The target is an Fe-S oxidoreductase from Thermodesulfobacteriota.

Target sequence: MSKKLFECKRCGFCCQGESTVSLSSDEQKSIAAFLGLSISRFLEHYTVNKGSHIEMKIVNGHCIFYDEKNKLCQIHPVKPFRCRQWPLHPSILKDKDSFEIIRASCPGFAKEATWEEIKTLVKKHEFT

Starting minibinder: QRDVRRFVRFVDRLLENPGSPASRAIVELGVRYAGSPRDRELVRAAMRRLGLYDEFERELARQ

Predicted complex (target, then binder):
Amino acid sequence: MSKKLFECKRCGFCCQGESTVSLSSDEQKSIAAFLGLSISRFLEHYTVNKGSHIEMKIVNGHCIFYDEKNKLCQIHPVKPFRCRQWPLHPSILKDKDSFEIIRASCPGFAKEATWEEIKTLVKKHEFT
Amino acid sequence: QRDVRRFVRFVDRLLENPGSPASRAIVELGVRYAGSPRDRELVRAAMRRLGLYDEFERELARQ
């Protein structure tokens, strides 16, 4: 029987803070299309321009797309790359300390998952 | 015992692969490594490199 190495517990922690992830131009287009909005309406209502980059808005300490009641991301099918990737970040491939630091911030890692097992999962995630 | 140098190296890894989650996860990790005045200054420098300094300072003030 294979064991599950990682499963999101829907704690919402990675959607909280005073800033969100940078959105690429392609990601802006994908999210706007998903919402049925023009790009300019999307940018006006859901983003903030930080000068060097564009982020999703924060409301009440979390991403504007995070639904606290239902504990889900409203744009799940078109999540930005960094939202899809985290916490399985490439830094885990570089050293064990990065794995242990990230693991401390996310309850989704199986208690007994080893660094080697998680590295294999991260490599698989990067190709798919 | 927490070693702030490990956190600073982790920040280097984040900068090598731009993009991170929404900011609270990283800020709270930084607070865990900022226990002594000396370590706190190293964490502050790392937070400036990430663009998270103001949020980090607000979180520290809440402690």

Nothing here is measured in a laboratory: the structures are predicted, and each outcome is judged from the computed interface.

Q: The first trial changes binder phenylalanine 10 to tyrosine and asparagine 17 to valine. Phe10 rests against target Ser98, Ile101 and Ile102; Asn17 touches target Pro90 and makes a backbone hydrogen bond to Arg82. What happens?

A: The design ranks far worse, so the starting sequence remains the reference, the best so far. Tyr10 loses Ser98, while Val17 bonds to target His89 instead of Arg82. A hydroxyl may suit the greasy isoleucine patch poorly.

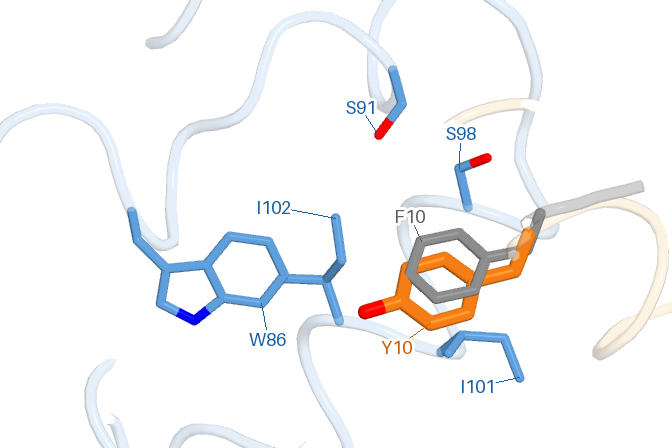
Phenylalanine 10 (gray) to tyrosine (orange), with target Ser98, Ile101 and Ile102 (blue). In every panel, a dashed line is a polar contact in that particular model; the discussion ignores those that don't recur across predictions.

Q: Binder Phe7 grazes target Ile101, and binder Glu28 has no consistent partner. How do phenylalanine 7 to arginine and glutamate 28 to aspartate fare?

A: The modelled interface deteriorates sharply, leaving no reliable placement. The replacements might disturb the binder's own helices.

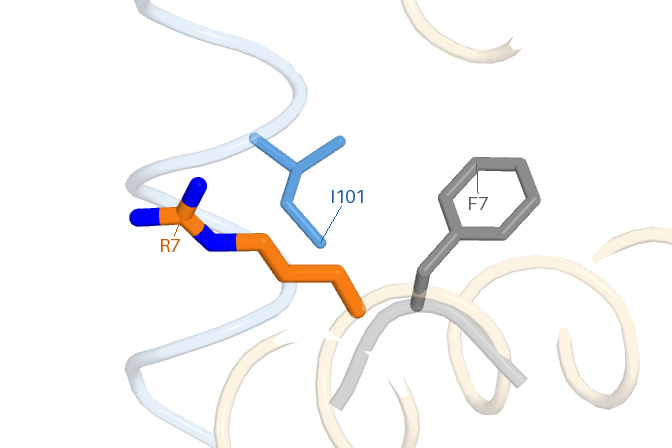
Phenylalanine 7 to arginine, beside target Ile101.

Q: What about arginine 24 to alanine with glutamate 55 to arginine? Arg24 bonds backbone to backbone with target Gln16. Glu55 touches target Gly17 and, despite their like charges, hydrogen-bonds to Glu18's backbone.

A: This ranks far worse. Ala24 keeps its bond, but Arg55 merely touches Glu18, and binder Ser23 also loses its bond there. Backbone recognition may matter more here than pairing charges.

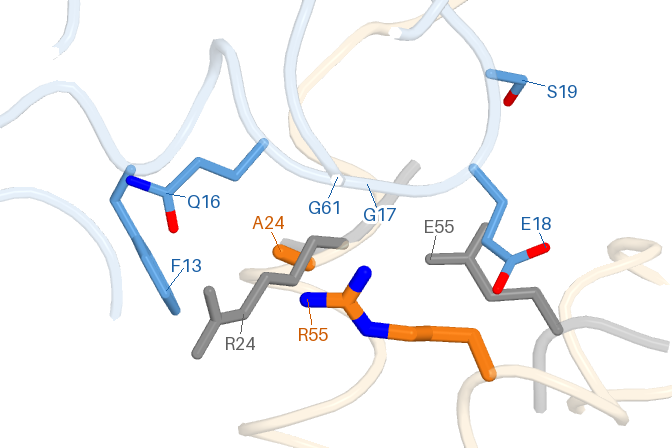
Glutamate 55 to arginine and arginine 24 to alanine, with target Gln16 and Glu18.

Q: Binder Phe10 covers the isoleucine patch; Ala22 touches target Cys15 and Gln16 and shares a backbone bond with Cys14. What follows phenylalanine 10 to leucine and alanine 22 to valine?

A: The modelled interface deteriorates. Leu10 keeps the same partners, but Val22 only touches Cys14. The lost bond or leucine's smaller surface could be responsible.

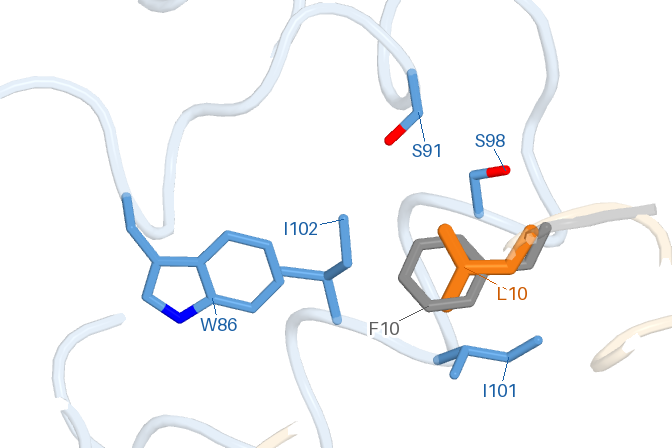
Phenylalanine 10 to leucine, with target Ser98, Ile101 and Ile102.

Q: Next come arginine 6 to lysine and arginine 13 to tyrosine. Arg6 forms a salt bridge with target Asp97; Arg13 forms one with target Asp95 and touches Ser91 and Lys94. What results?

A: The design ranks better and becomes the reference. Lys6 keeps its bridge, while Tyr13 retains its neighbours and both packs against and hydrogen-bonds to Asp95. Binder Arg9 now bridges to Asp95 too, perhaps letting the ring add packing without sacrificing a charge pair.

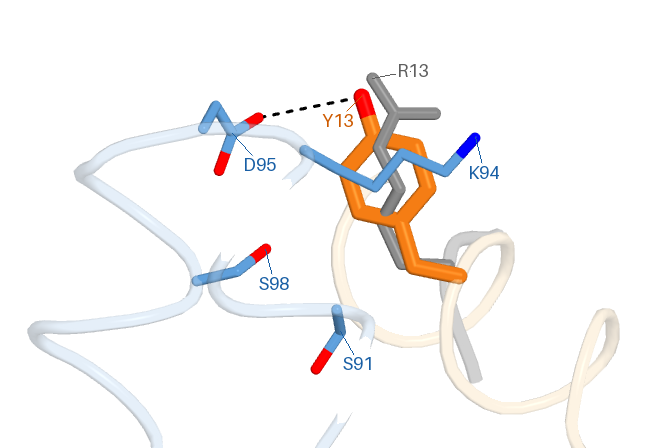
Arginine 13 to tyrosine, with target Ser91, Lys94 and Asp95.

Q: Binder Phe10 now also reaches target Ser91, and Ala22 lies against target Trp86 while bonding to Cys14. What do phenylalanine 10 to tryptophan and alanine 22 to isoleucine do?

A: The ranking is about level, and the reference stays. Trp10 reaches Trp86 and hydrogen-bonds to Ser91, while Ile22 loses the Cys14 bond. Gain and loss may cancel.

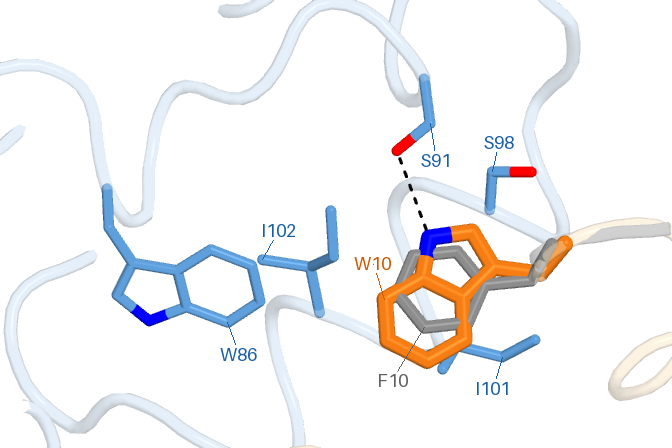
Phenylalanine 10 to tryptophan, with target Trp86 and Ser91.

Q: How does phenylalanine 10 to leucine fare with leucine 14 to proline? Phe10 meets target Ser91, Ser98 and both isoleucines; Leu14 touches target Trp86 and His89.

A: It ranks far worse. Leu10 keeps only the isoleucines, Pro14 has no lasting contact, and binder Tyr13 loses its bond to target Asp95. Proline probably distorts the first helix.

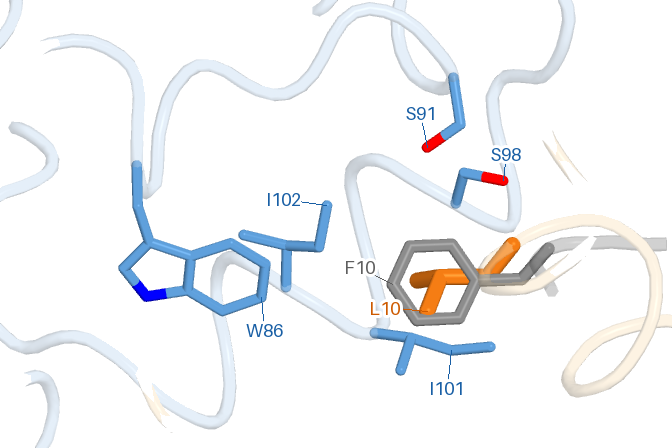
Phenylalanine 10 to leucine, with target Ser91, Ser98 and Ile101.

Q: Binder Leu29 touches target Ile101 and Ser105, and binder Tyr33 also meets Ile101. What comes of leucine 29 to isoleucine and tyrosine 33 to phenylalanine?

A: The modelled interface improves, and both replacements enter the reference. Their partners are unchanged, so local contacts do not explain the gain. Shedding a hydroxyl beside Ile101 may help.

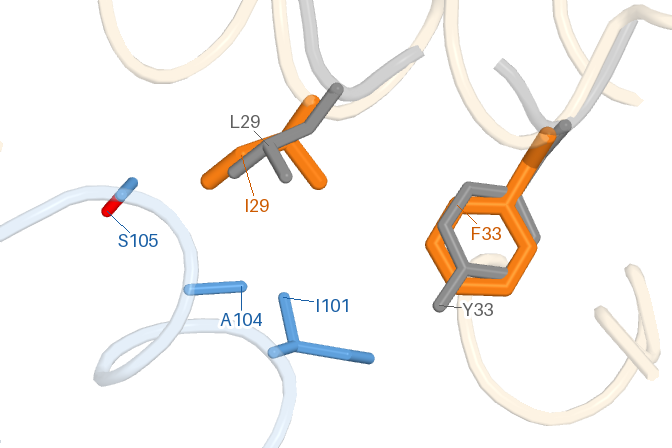
Leucine 29 to isoleucine and tyrosine 33 to phenylalanine, with target Ile101 and Ser105.

Q: Consider glycine 19 to aspartate and arginine 58 to lysine. Gly19 brushes target Val21, Arg82 and Trp86; Arg58 salt-bridges to target Glu18. How does this rank?

A: Far worse, with no dependable binding position. The loop may need glycine's flexibility, or lysine may reach Glu18 less well.

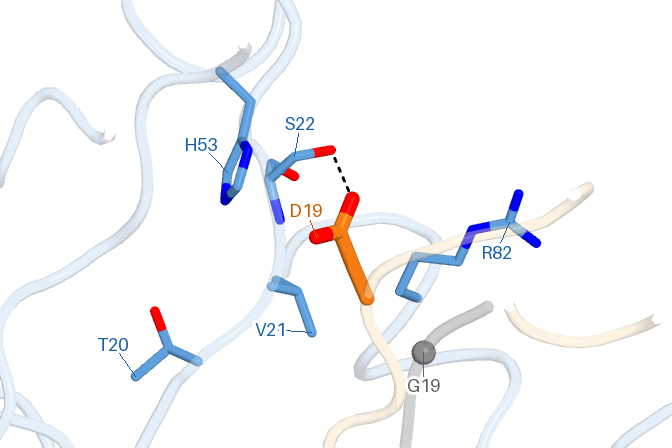
Glycine 19 to aspartate, with target Val21 and Arg82.

Q: Binder Arg9 pairs with target Asp95 and Asp97, while Ala22 bonds to target Cys14. What is the effect of arginine 9 to glycine and alanine 22 to glutamate?

A: The modelled interface deteriorates severely, and the binder's placement becomes uncertain. Glycine removes a charge and may loosen the helix; glutamate may crowd the loop.

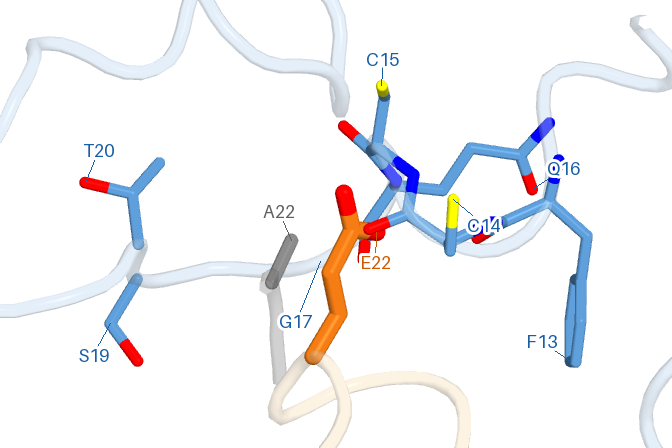
Alanine 22 to glutamate, overlaid on the reference pose, with target Cys14 and Gln16.

Q: This trial changes tyrosine 13 to histidine and alanine 25 to proline. Tyr13 touches target Ser91, Lys94 and Ser98 and bonds to Asp95; Ala25 touches target Phe13. What happens?

A: The design ranks better and is the new reference. His13 loses Ser98 but keeps the Asp95 bond, Pro25 adds target Cys14, and binder Pro18 gains a backbone bond to target His89. Proline may steady the second helix's first turn, where it is often tolerated.

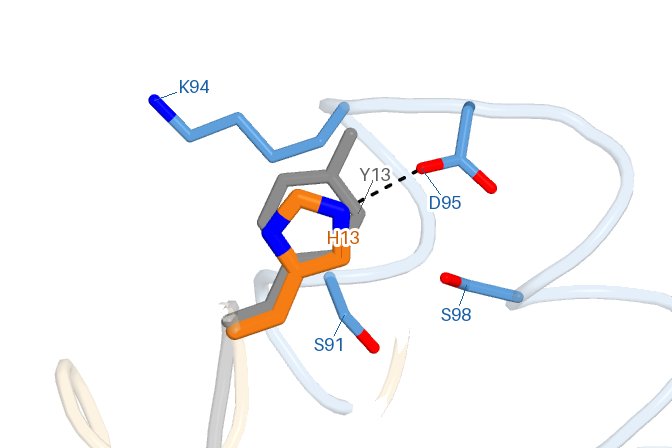
Tyrosine 13 to histidine, with target Ser91, Lys94 and Asp95.

Q: With binder Lys6 bridging to target Asp97 and Phe10 on its serine and isoleucine partners, how do lysine 6 to arginine and phenylalanine 10 to tyrosine perform?

A: They rank worse. Arg6 keeps the bridge, but Tyr10 loses target Ser91, and binder Ile26 and Ile29 lose packing. Again, the hydroxyl may fit poorly.

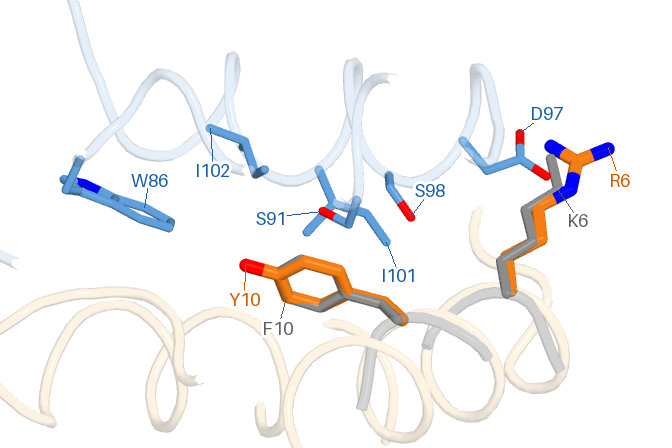
Phenylalanine 10 to tyrosine and lysine 6 to arginine, with target Asp97 and Ile101.

Q: Binder Glu16 skims target Lys94, and Ile26 leans on target Trp86. What about glutamate 16 to tryptophan and isoleucine 26 to tyrosine?

A: The modelled interface deteriorates greatly. Trp16 finds no steady partner, Tyr26 still meets Trp86, and binder Pro18's bond moves from target His89 to Arg82. Extra bulk may displace the loop.

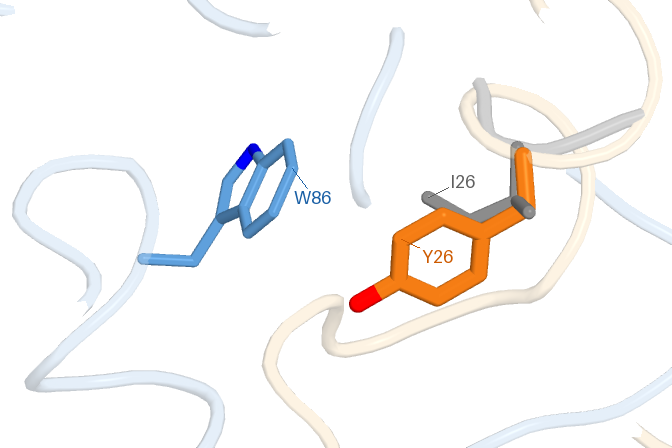
Isoleucine 26 to tyrosine, beside target Trp86.

Q: What follows proline 18 to glycine and alanine 22 to proline? Pro18 touches target Arg82 and bonds to His89; Ala22 holds target Cys14's backbone.

A: The design ranks worse. Gly18 bonds to Arg82 instead. Pro22 touches target Cys14, Val21 and Trp86 but, lacking an amide hydrogen, cannot donate a backbone bond. That loss or a looser loop could explain the result.

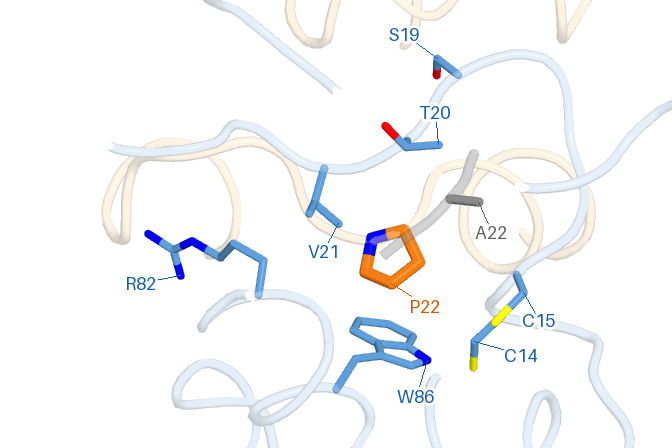
Alanine 22 to proline, with target Cys14, Val21 and Trp86.

Q: Binder Lys6 pairs with target Asp97, and Glu28 now touches target Phe13. How do lysine 6 to glutamate and glutamate 28 to methionine compare?

A: The ranking is essentially unchanged, so the reference stands. Glu6 puts a like charge beside Asp97, and Met28 still touches Phe13. Either the bridge matters little or methionine compensates.

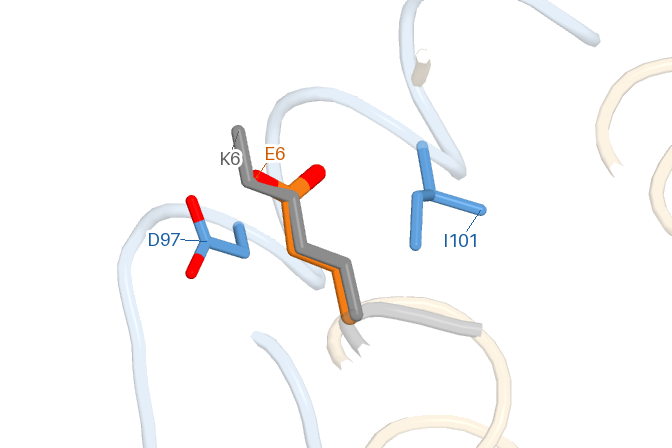
Lysine 6 to glutamate, with target Asp97 and Ile101.

Q: What about lysine 6 to tryptophan with proline 21 to tyrosine? Lys6 bridges to target Asp97; Pro21 nestles against target Cys14, Cys83 and Trp86 and bonds to Val21's backbone.

A: The modelled interface deteriorates. Trp6 hydrogen-bonds to Asp97, but Tyr21 keeps only Trp86, and the loop's bonds rearrange. Tyrosine is probably too large for proline's niche.

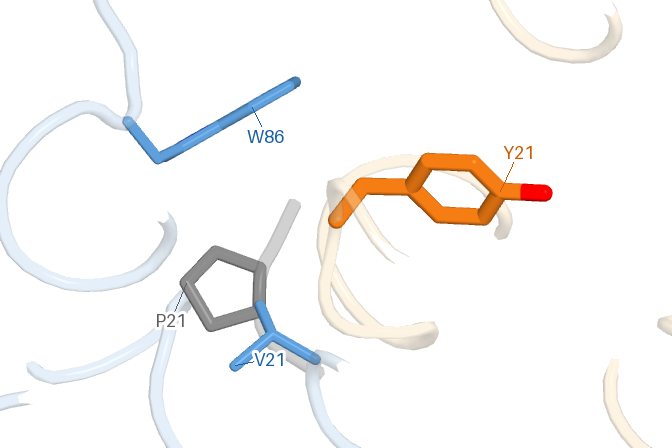
Proline 21 to tyrosine, with the reference overlaid on the new pose, beside target Val21 and Trp86.

The best design ranks far better than the start and carries Lys6, His13, Pro25, Ile29 and Phe33: QRDVRKFVRFVDHLLENPGSPASRPIVEIGVRFAGSPRDRELVRAAMRRLGLYDEFERELARQ

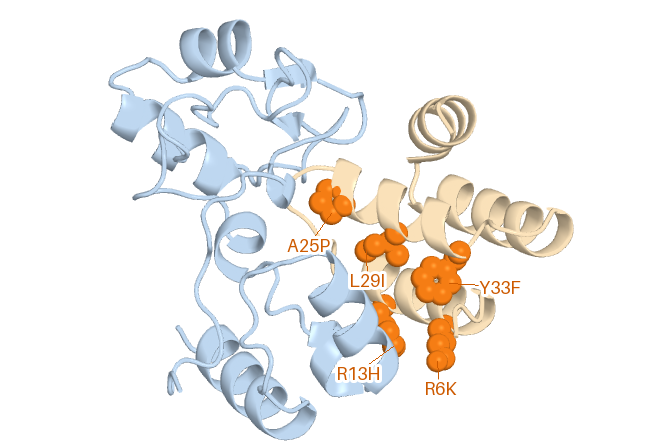
The final complex, with the target pale blue, the binder pale orange and replaced side chains as orange spheres.

The predictions favor hydrophobic side chains around target Ile101: binder Phe10, Ile29 and Phe33. Nearby, they favor a hydrogen-bonding ring at binder position 13 facing target Asp95, alongside binder Arg9; position 6 appears more tolerant. They also favor a compact binder loop, with Pro18, Gly19, Pro21 and Ala22 leading into Pro25 and Ile26, that preserves backbone bonds to target Cys14, Val21 and His89. Binder Ser23, Glu55 and Arg58 hold target Glu18.

Because replacements come in pairs, individual lessons remain inferences. The predictions argue against tyrosine or leucine at binder position 10, helix breakers within the first helix, acidic residues at 19 or 22, and bulky rings at 21 or 26.